Client: What is the target, and where is the site?

Consultant: It is a cytochrome c from Paenibacillaceae, possibly one domain of it. The site spans a helical stretch and nearby loops. Nothing here is measured in a lab: the structures are computed, and every effect is judged from a model's predictions.

Client: The target sequence is: MTLTVLLLSGCGQQKDDTFLKSSITTPADEKAAALYKNQCISCHAADLSGRVGPDLQKVGASLSKKQLISILEEGANGMPAYKKRLEKEEIEALAEWLAALK

My starting 89-residue minibinder is: SLKRLREMLELIQAYVNLIEASIDTLEDQIEKARKKGKLKEARRKKRIKKQFKKFRKKFRKLLKTRDRREFEKVERRHDRFLIKNGINP

Predicted complex (target, then binder):
Amino acid sequence: MTLTVLLLSGCGQQKDDTFLKSSITTPADEKAAALYKNQCISCHAADLSGRVGPDLQKVGASLSKKQLISILEEGANGMPAYKKRLEKEEIEALAEWLAALK
Amino acid sequence: SLKRLREMLELIQAYVNLIEASIDTLEDQIEKARKKGKLKEARRKKRIKKQFKKFRKKFRKLLKTRDRREFEKVERRHDRFLIKNGINP
Repeated sequence: MTLTVLLLSGCGQQKDDTFLKSSITTPADEKAAALYKNQCISCHAADLSGRVGPDLQKVGASLSKKQLISILEEGANGMPAYKKRLEKEEIEALAEWLAALK
Repeated sequence: SLKRLREMLELIQAYVNLIEASIDTLEDQIEKARKKGKLKEARRKKRIKKQFKKFRKKFRKLLKTRDRREFEKVERRHDRFLIKNGINP
């Protein structure tokens, strides 16, 4: 009983890696995905499906790159501002990568 | 497994980084509230910042102890704290 429960709960991160890896098409995307993992997964999940923060898997269909830069720099209701913690180029790379998710 | 441990440590670090960004944001908001004479708002945000500092300490300790059950407990408490304070509307 207990051993079976532990084995089922041991599913790996392979599903999470699939979406994230498939979203990387350029070297800039690779940098953006690494920043995302380091900064954003607690709220948005490793697969961008959302947790306490919204699902980002198709965020580029709803928001432009310019809008994403503004949200990342200044924050939004519930999301912190990153302009003091990330370089401008890092924010632009994140925004470009997210804007391509449609 | 080693993969699951690595994934947990990456997530704990992401919590620390989120909290640091949240504290920076709150410090700016507290200063703005004080400049506008909104002292009650500034005190409320200062209490929220103090709670974030407590969670940061707990997550930083978990990077060393690597206790999955304790991490899941702290994670749930932190996420409830965000929701209760309207940080994820």

Binder Leu11 packs on target Ile41 and Ser42, and Asp28 forms a salt bridge with target Lys84. Would p.Leu11Lys with p.Asp28Lys change binding?

Consultant: Yes, predicted binding is far weaker, with no reliable pose. Lysine facing target Lys84 may repel it, though neither mutation is isolated. The starting design remains the reference, our best so far.

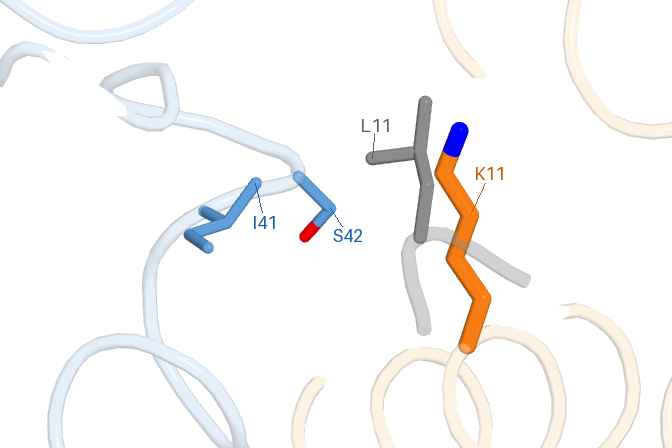
Binder p.Leu11Lys near target Ile41 and Ser42, with old side chains gray, new ones orange and target residues blue. Throughout, dashed lines are the polar contacts of just the one model drawn; the discussion ignores those that don't recur across predictions.

Client: In helix 1, Ala14 touches target Ile41, while Asn17 hydrogen-bonds to target Asn38 and touches Gln39. Is p.Ala14Asn with p.Asn17Leu worth synthesizing?

Consultant: No, it is predicted to bind far worse. Asn14 gains hydrogen bonds to target Lys37, Asn38 and Ser42, but Leu17 only grazes the surface. Losing Asn17's bonds may outweigh that gain.

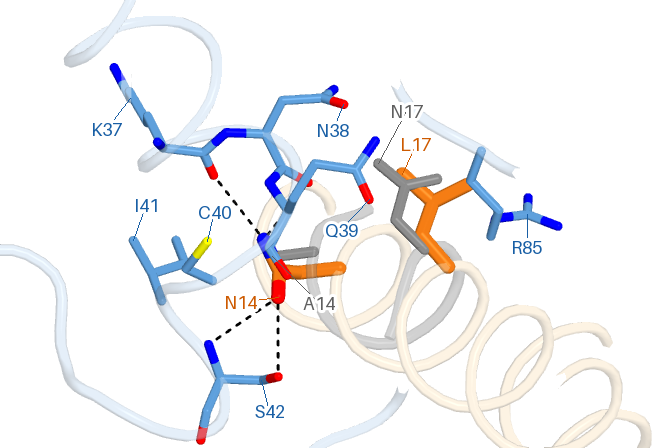
Binder p.Ala14Asn and p.Asn17Leu near target Lys37 through Ser42.

Client: Tyr15 touches target Ser42 and hydrogen-bonds to Arg51; Glu20 pairs with target Arg85. Does binding drop with p.Tyr15His and p.Glu20Leu?

Consultant: No, predicted binding climbs, and this becomes the reference. His15 still rests on target Ser42, and Leu20 on Arg85. The hydrogen bond and salt bridge are gone, so the contacts don't explain the gain.

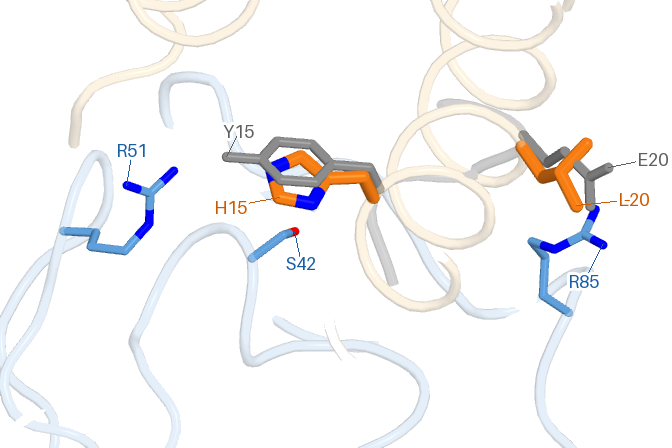
Binder p.Tyr15His and p.Glu20Leu with target Ser42, Arg51 and Arg85.

Client: Glu10 grazes target Lys37 and Ile41, and terminal Pro89 brushes target loops, including Asn77. Should p.Glu10Asn with p.Pro89Gln improve things?

Consultant: No, expect no meaningful change. Gln89 adds a backbone hydrogen bond with target Asn77, but both positions seem peripheral. Neither mutation is kept.

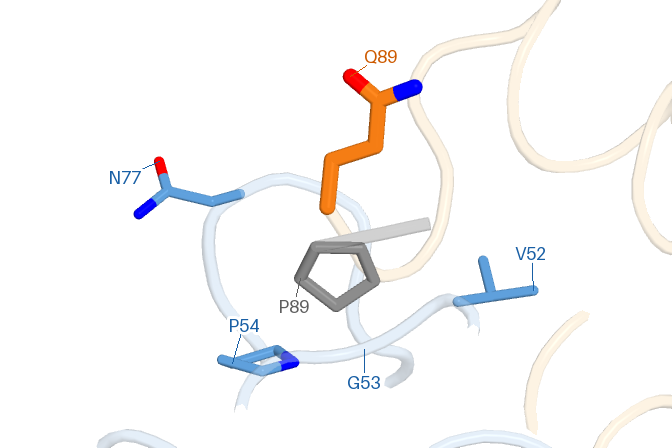
Binder p.Pro89Gln near target Val52 and Asn77.

Client: Asp24 forms a salt bridge with target Arg85, as helix 3's Glu75 does with target Arg51. Would p.Asp24Phe with p.Glu75Gly bind differently?

Consultant: Yes, far more weakly in the prediction, without a dependable pose. Both charge pairs are removed, and glycine may also loosen helix 3.

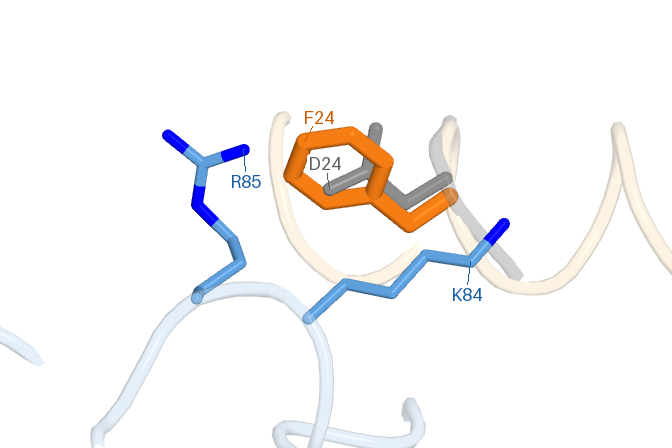
Binder p.Asp24Phe, overlaid on the reference pose, near target Lys84 and Arg85.

Client: Beside Asp24, Thr25 packs on target Pro80 and hydrogen-bonds to Ala81's backbone. Is p.Asp24Tyr with p.Thr25Trp worth making?

Consultant: No, it is expected to bind far worse, and no convincing pose emerges. Two large rings may not fit against this target loop.

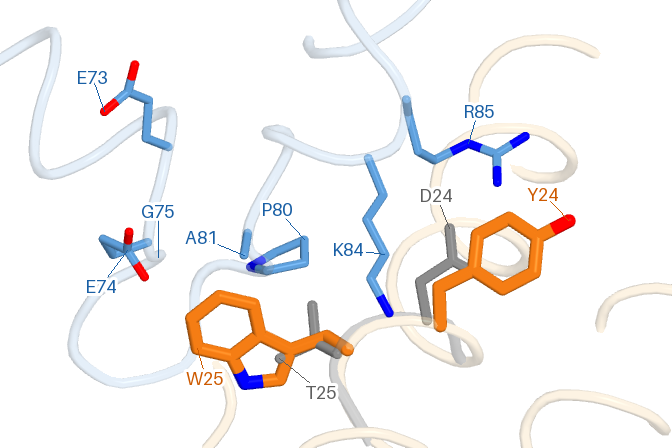
Binder p.Asp24Tyr and p.Thr25Trp, overlaid on the reference pose, near target Pro80, Ala81 and Arg85.

Client: Gln13 only brushes target Asn38. Does p.Gln13Asn reduce binding?

Consultant: No, predicted binding holds steady. The shorter amide is just as marginal, and the reference stands.

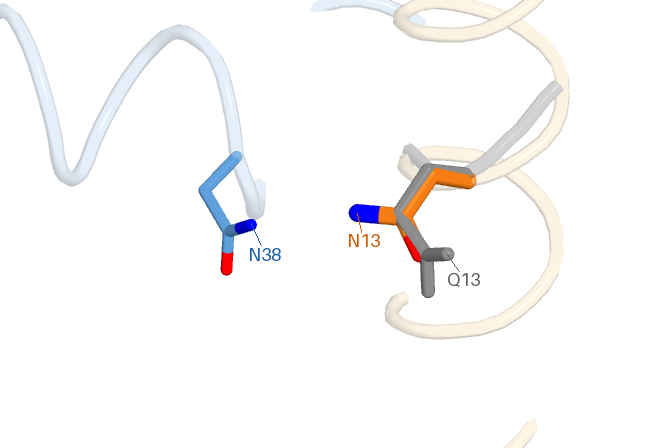
Binder p.Gln13Asn beside target Asn38.

Client: Take Ala14, on target Ile41, and Glu75, paired with target Arg51. Should p.Ala14His with p.Glu75Lys help?

Consultant: No, expect a steep decline, with no trustworthy pose. Histidine may crowd a tight spot, and lysine may repel target Arg51; either could suffice.

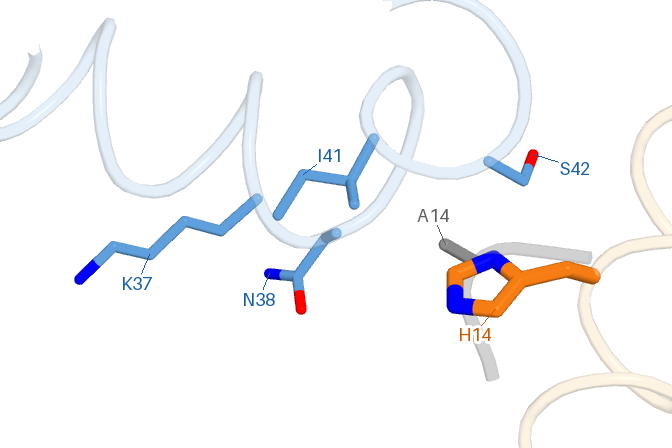
Binder p.Ala14His near target Lys37, Asn38, Ile41 and Ser42.

Client: A turn beyond Ala14, Leu18 packs on target Cys43 and Pro80. Would p.Ala14Pro with p.Leu18Ser alter binding?

Consultant: Yes, it is predicted to be much weaker. Pro14 still touches target Ile41 and gains a backbone bond to Ser42, but Ser18 hardly reaches the target. Binder Leu11 and Leu82 lose their packing, while Ile83 meets target Val52. Proline may distort the helix, and serine probably leaves a hydrophobic patch uncovered.

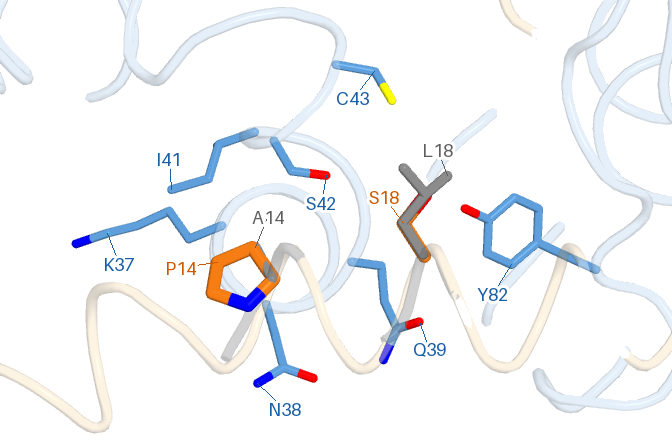
Binder p.Ala14Pro and p.Leu18Ser near target Ile41, Ser42 and Cys43.

Client: Ala21 sits against target Pro80 and Tyr82. Is p.Ala21Gly worth synthesizing?

Consultant: No, it is predicted to bind worse. Gly21 makes only glancing contact, and binder Asn17 and Leu20 lose packing on target Gln39 and Arg85. Alanine's methyl likely fills a small space and steadies the helix.

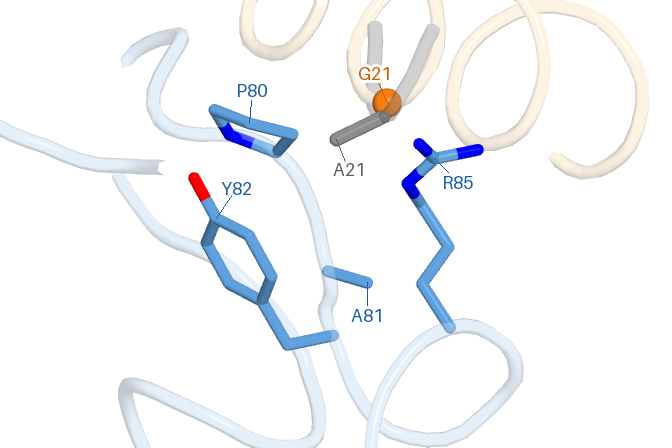
Binder p.Ala21Gly near target Pro80, Tyr82 and Arg85.

Client: In helix 3, Leu82 packs on target Val52. Does binding fall with p.Leu82Tyr?

Consultant: No, it rises in the prediction, making this the reference. Binder Tyr82 and Asn88 now hydrogen-bond to target Gly78's backbone, and binder Ile87 gains packing on target Met79 and Pro80. The ring may help seat the binder's tail.

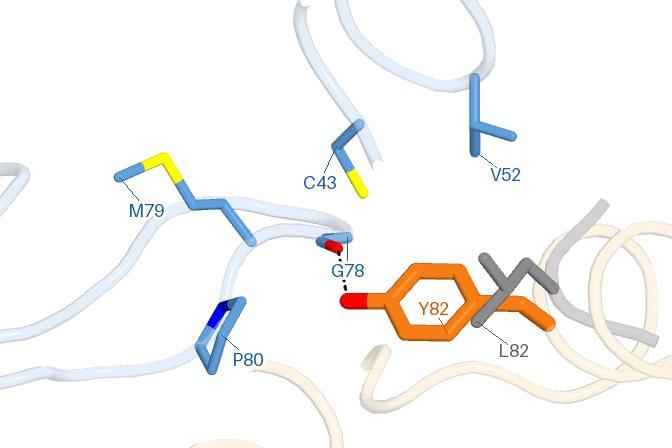
Binder p.Leu82Tyr near target Val52, Gly78, Met79 and Pro80.

Client: Gln13 still skims target Asn38, and Asp24 pairs with target Arg85. Should p.Gln13Glu with p.Asp24Gly improve the binder?

Consultant: No, expect about the same, so neither is kept. Glu13 stays marginal and Gly24 has no lasting contact. That salt bridge looks dispensable, so the earlier losses involving position 24 may reflect bulk or the accompanying mutations.

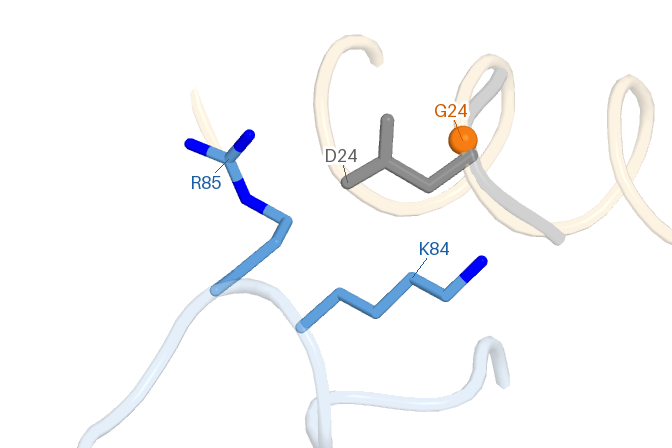
Binder p.Asp24Gly near target Lys84 and Arg85.

Client: Binder Tyr82 and Asn88 both bond to target Gly78. Would p.Tyr82Phe with p.Asn88Ser make a difference?

Consultant: Essentially none is predicted, and the reference stays. Both bonds vanish, while Phe82 packs on target Val52 and binder Ala21 meets target Arg85. This suggests the ring matters more than tyrosine's hydroxyl.

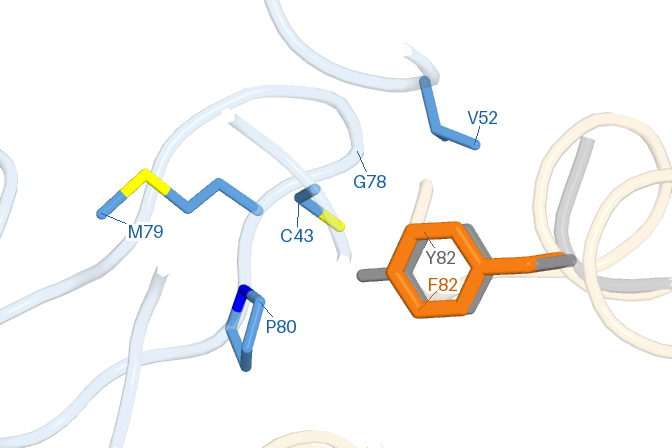
Binder p.Tyr82Phe near target Val52 and Gly78.

Client: Is p.Asn88Gln alone, at that same contact with target Gly78, worth making?

Consultant: Probably not; predicted binding looks unchanged. Gln88 loses the bond and merely brushes target Asn77, so that bond again seems optional.

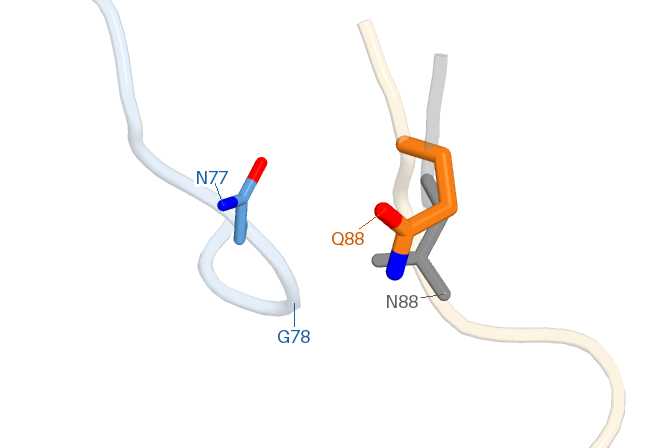
Binder p.Asn88Gln beside target Asn77 and Gly78.

Client: Leu11 lies on target Ile41 and Ser42. Does p.Leu11Glu weaken binding?

Consultant: No, computed binding holds, and the reference is unchanged. Glu11 scarcely touches target Ile41, while binder Glu75 and Tyr82 gain packing on target Arg51 and Gly78. Leucine seems unnecessary here, so the first mutant may instead have suffered from added positive charge.

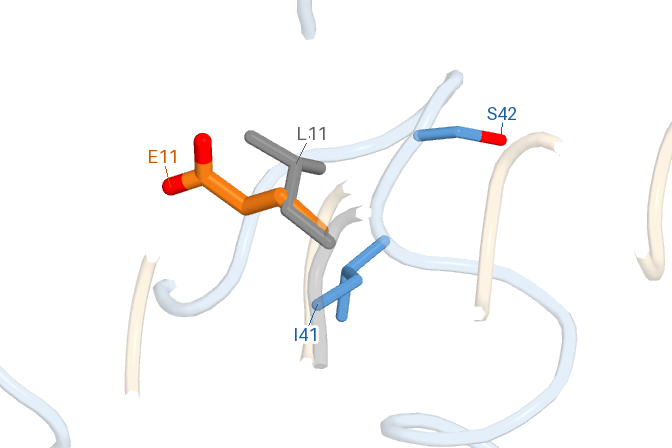
Binder p.Leu11Glu near target Ile41 and Ser42.

Client: Glu75 holds its salt bridge with target Arg51. Should p.Glu75Gln improve matters?

Consultant: No, expect a large decline. Gln75 bonds to that arginine's backbone instead, and the pose shifts, costing binder Asn17, Asp79 and Ile87 contacts with target Asn38, Val52 and Met79. Glutamine is similar in size, so charge is the likely key, consistent with the glycine and lysine mutants.

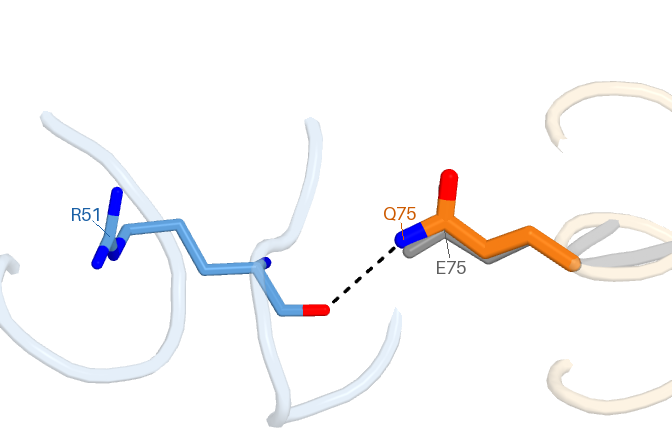
Binder p.Glu75Gln near target Arg51, with the old binder overlaid on the new pose.

Client: Which design is best overall?

Consultant: The one carrying p.Tyr15His, p.Glu20Leu and p.Leu82Tyr, with a confidently modelled interface and predicted binding far above the start.

Its sequence is: SLKRLREMLELIQAHVNLILASIDTLEDQIEKARKKGKLKEARRKKRIKKQFKKFRKKFRKLLKTRDRREFEKVERRHDRFYIKNGINP

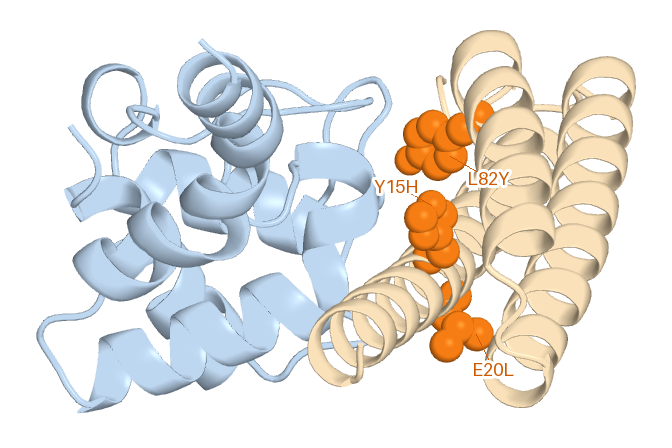
The final complex, target pale blue and binder pale orange, with changed side chains as orange spheres.

Client: What does this target want from a binder?

Consultant: The predictions favor a negative charge at binder position 75 facing target Arg51, an aromatic ring at 82 near the target's Gly78 loop, and alanine at 21 against target Pro80 and Tyr82. His15 and Leu20 help as a pair. Paired mutations also suggest keeping small Ala14, hydrogen-bonding Asn17, hydrophobic Leu18 and compact Thr25. Binder positions 10, 13, 88 and 89 look tolerant. Avoid neutralizing Glu75 or putting glycine at 21 and, less certainly, proline in helix 1, bulky rings at 14, 24 or 25, and positive charge facing the target's arginines and lysines.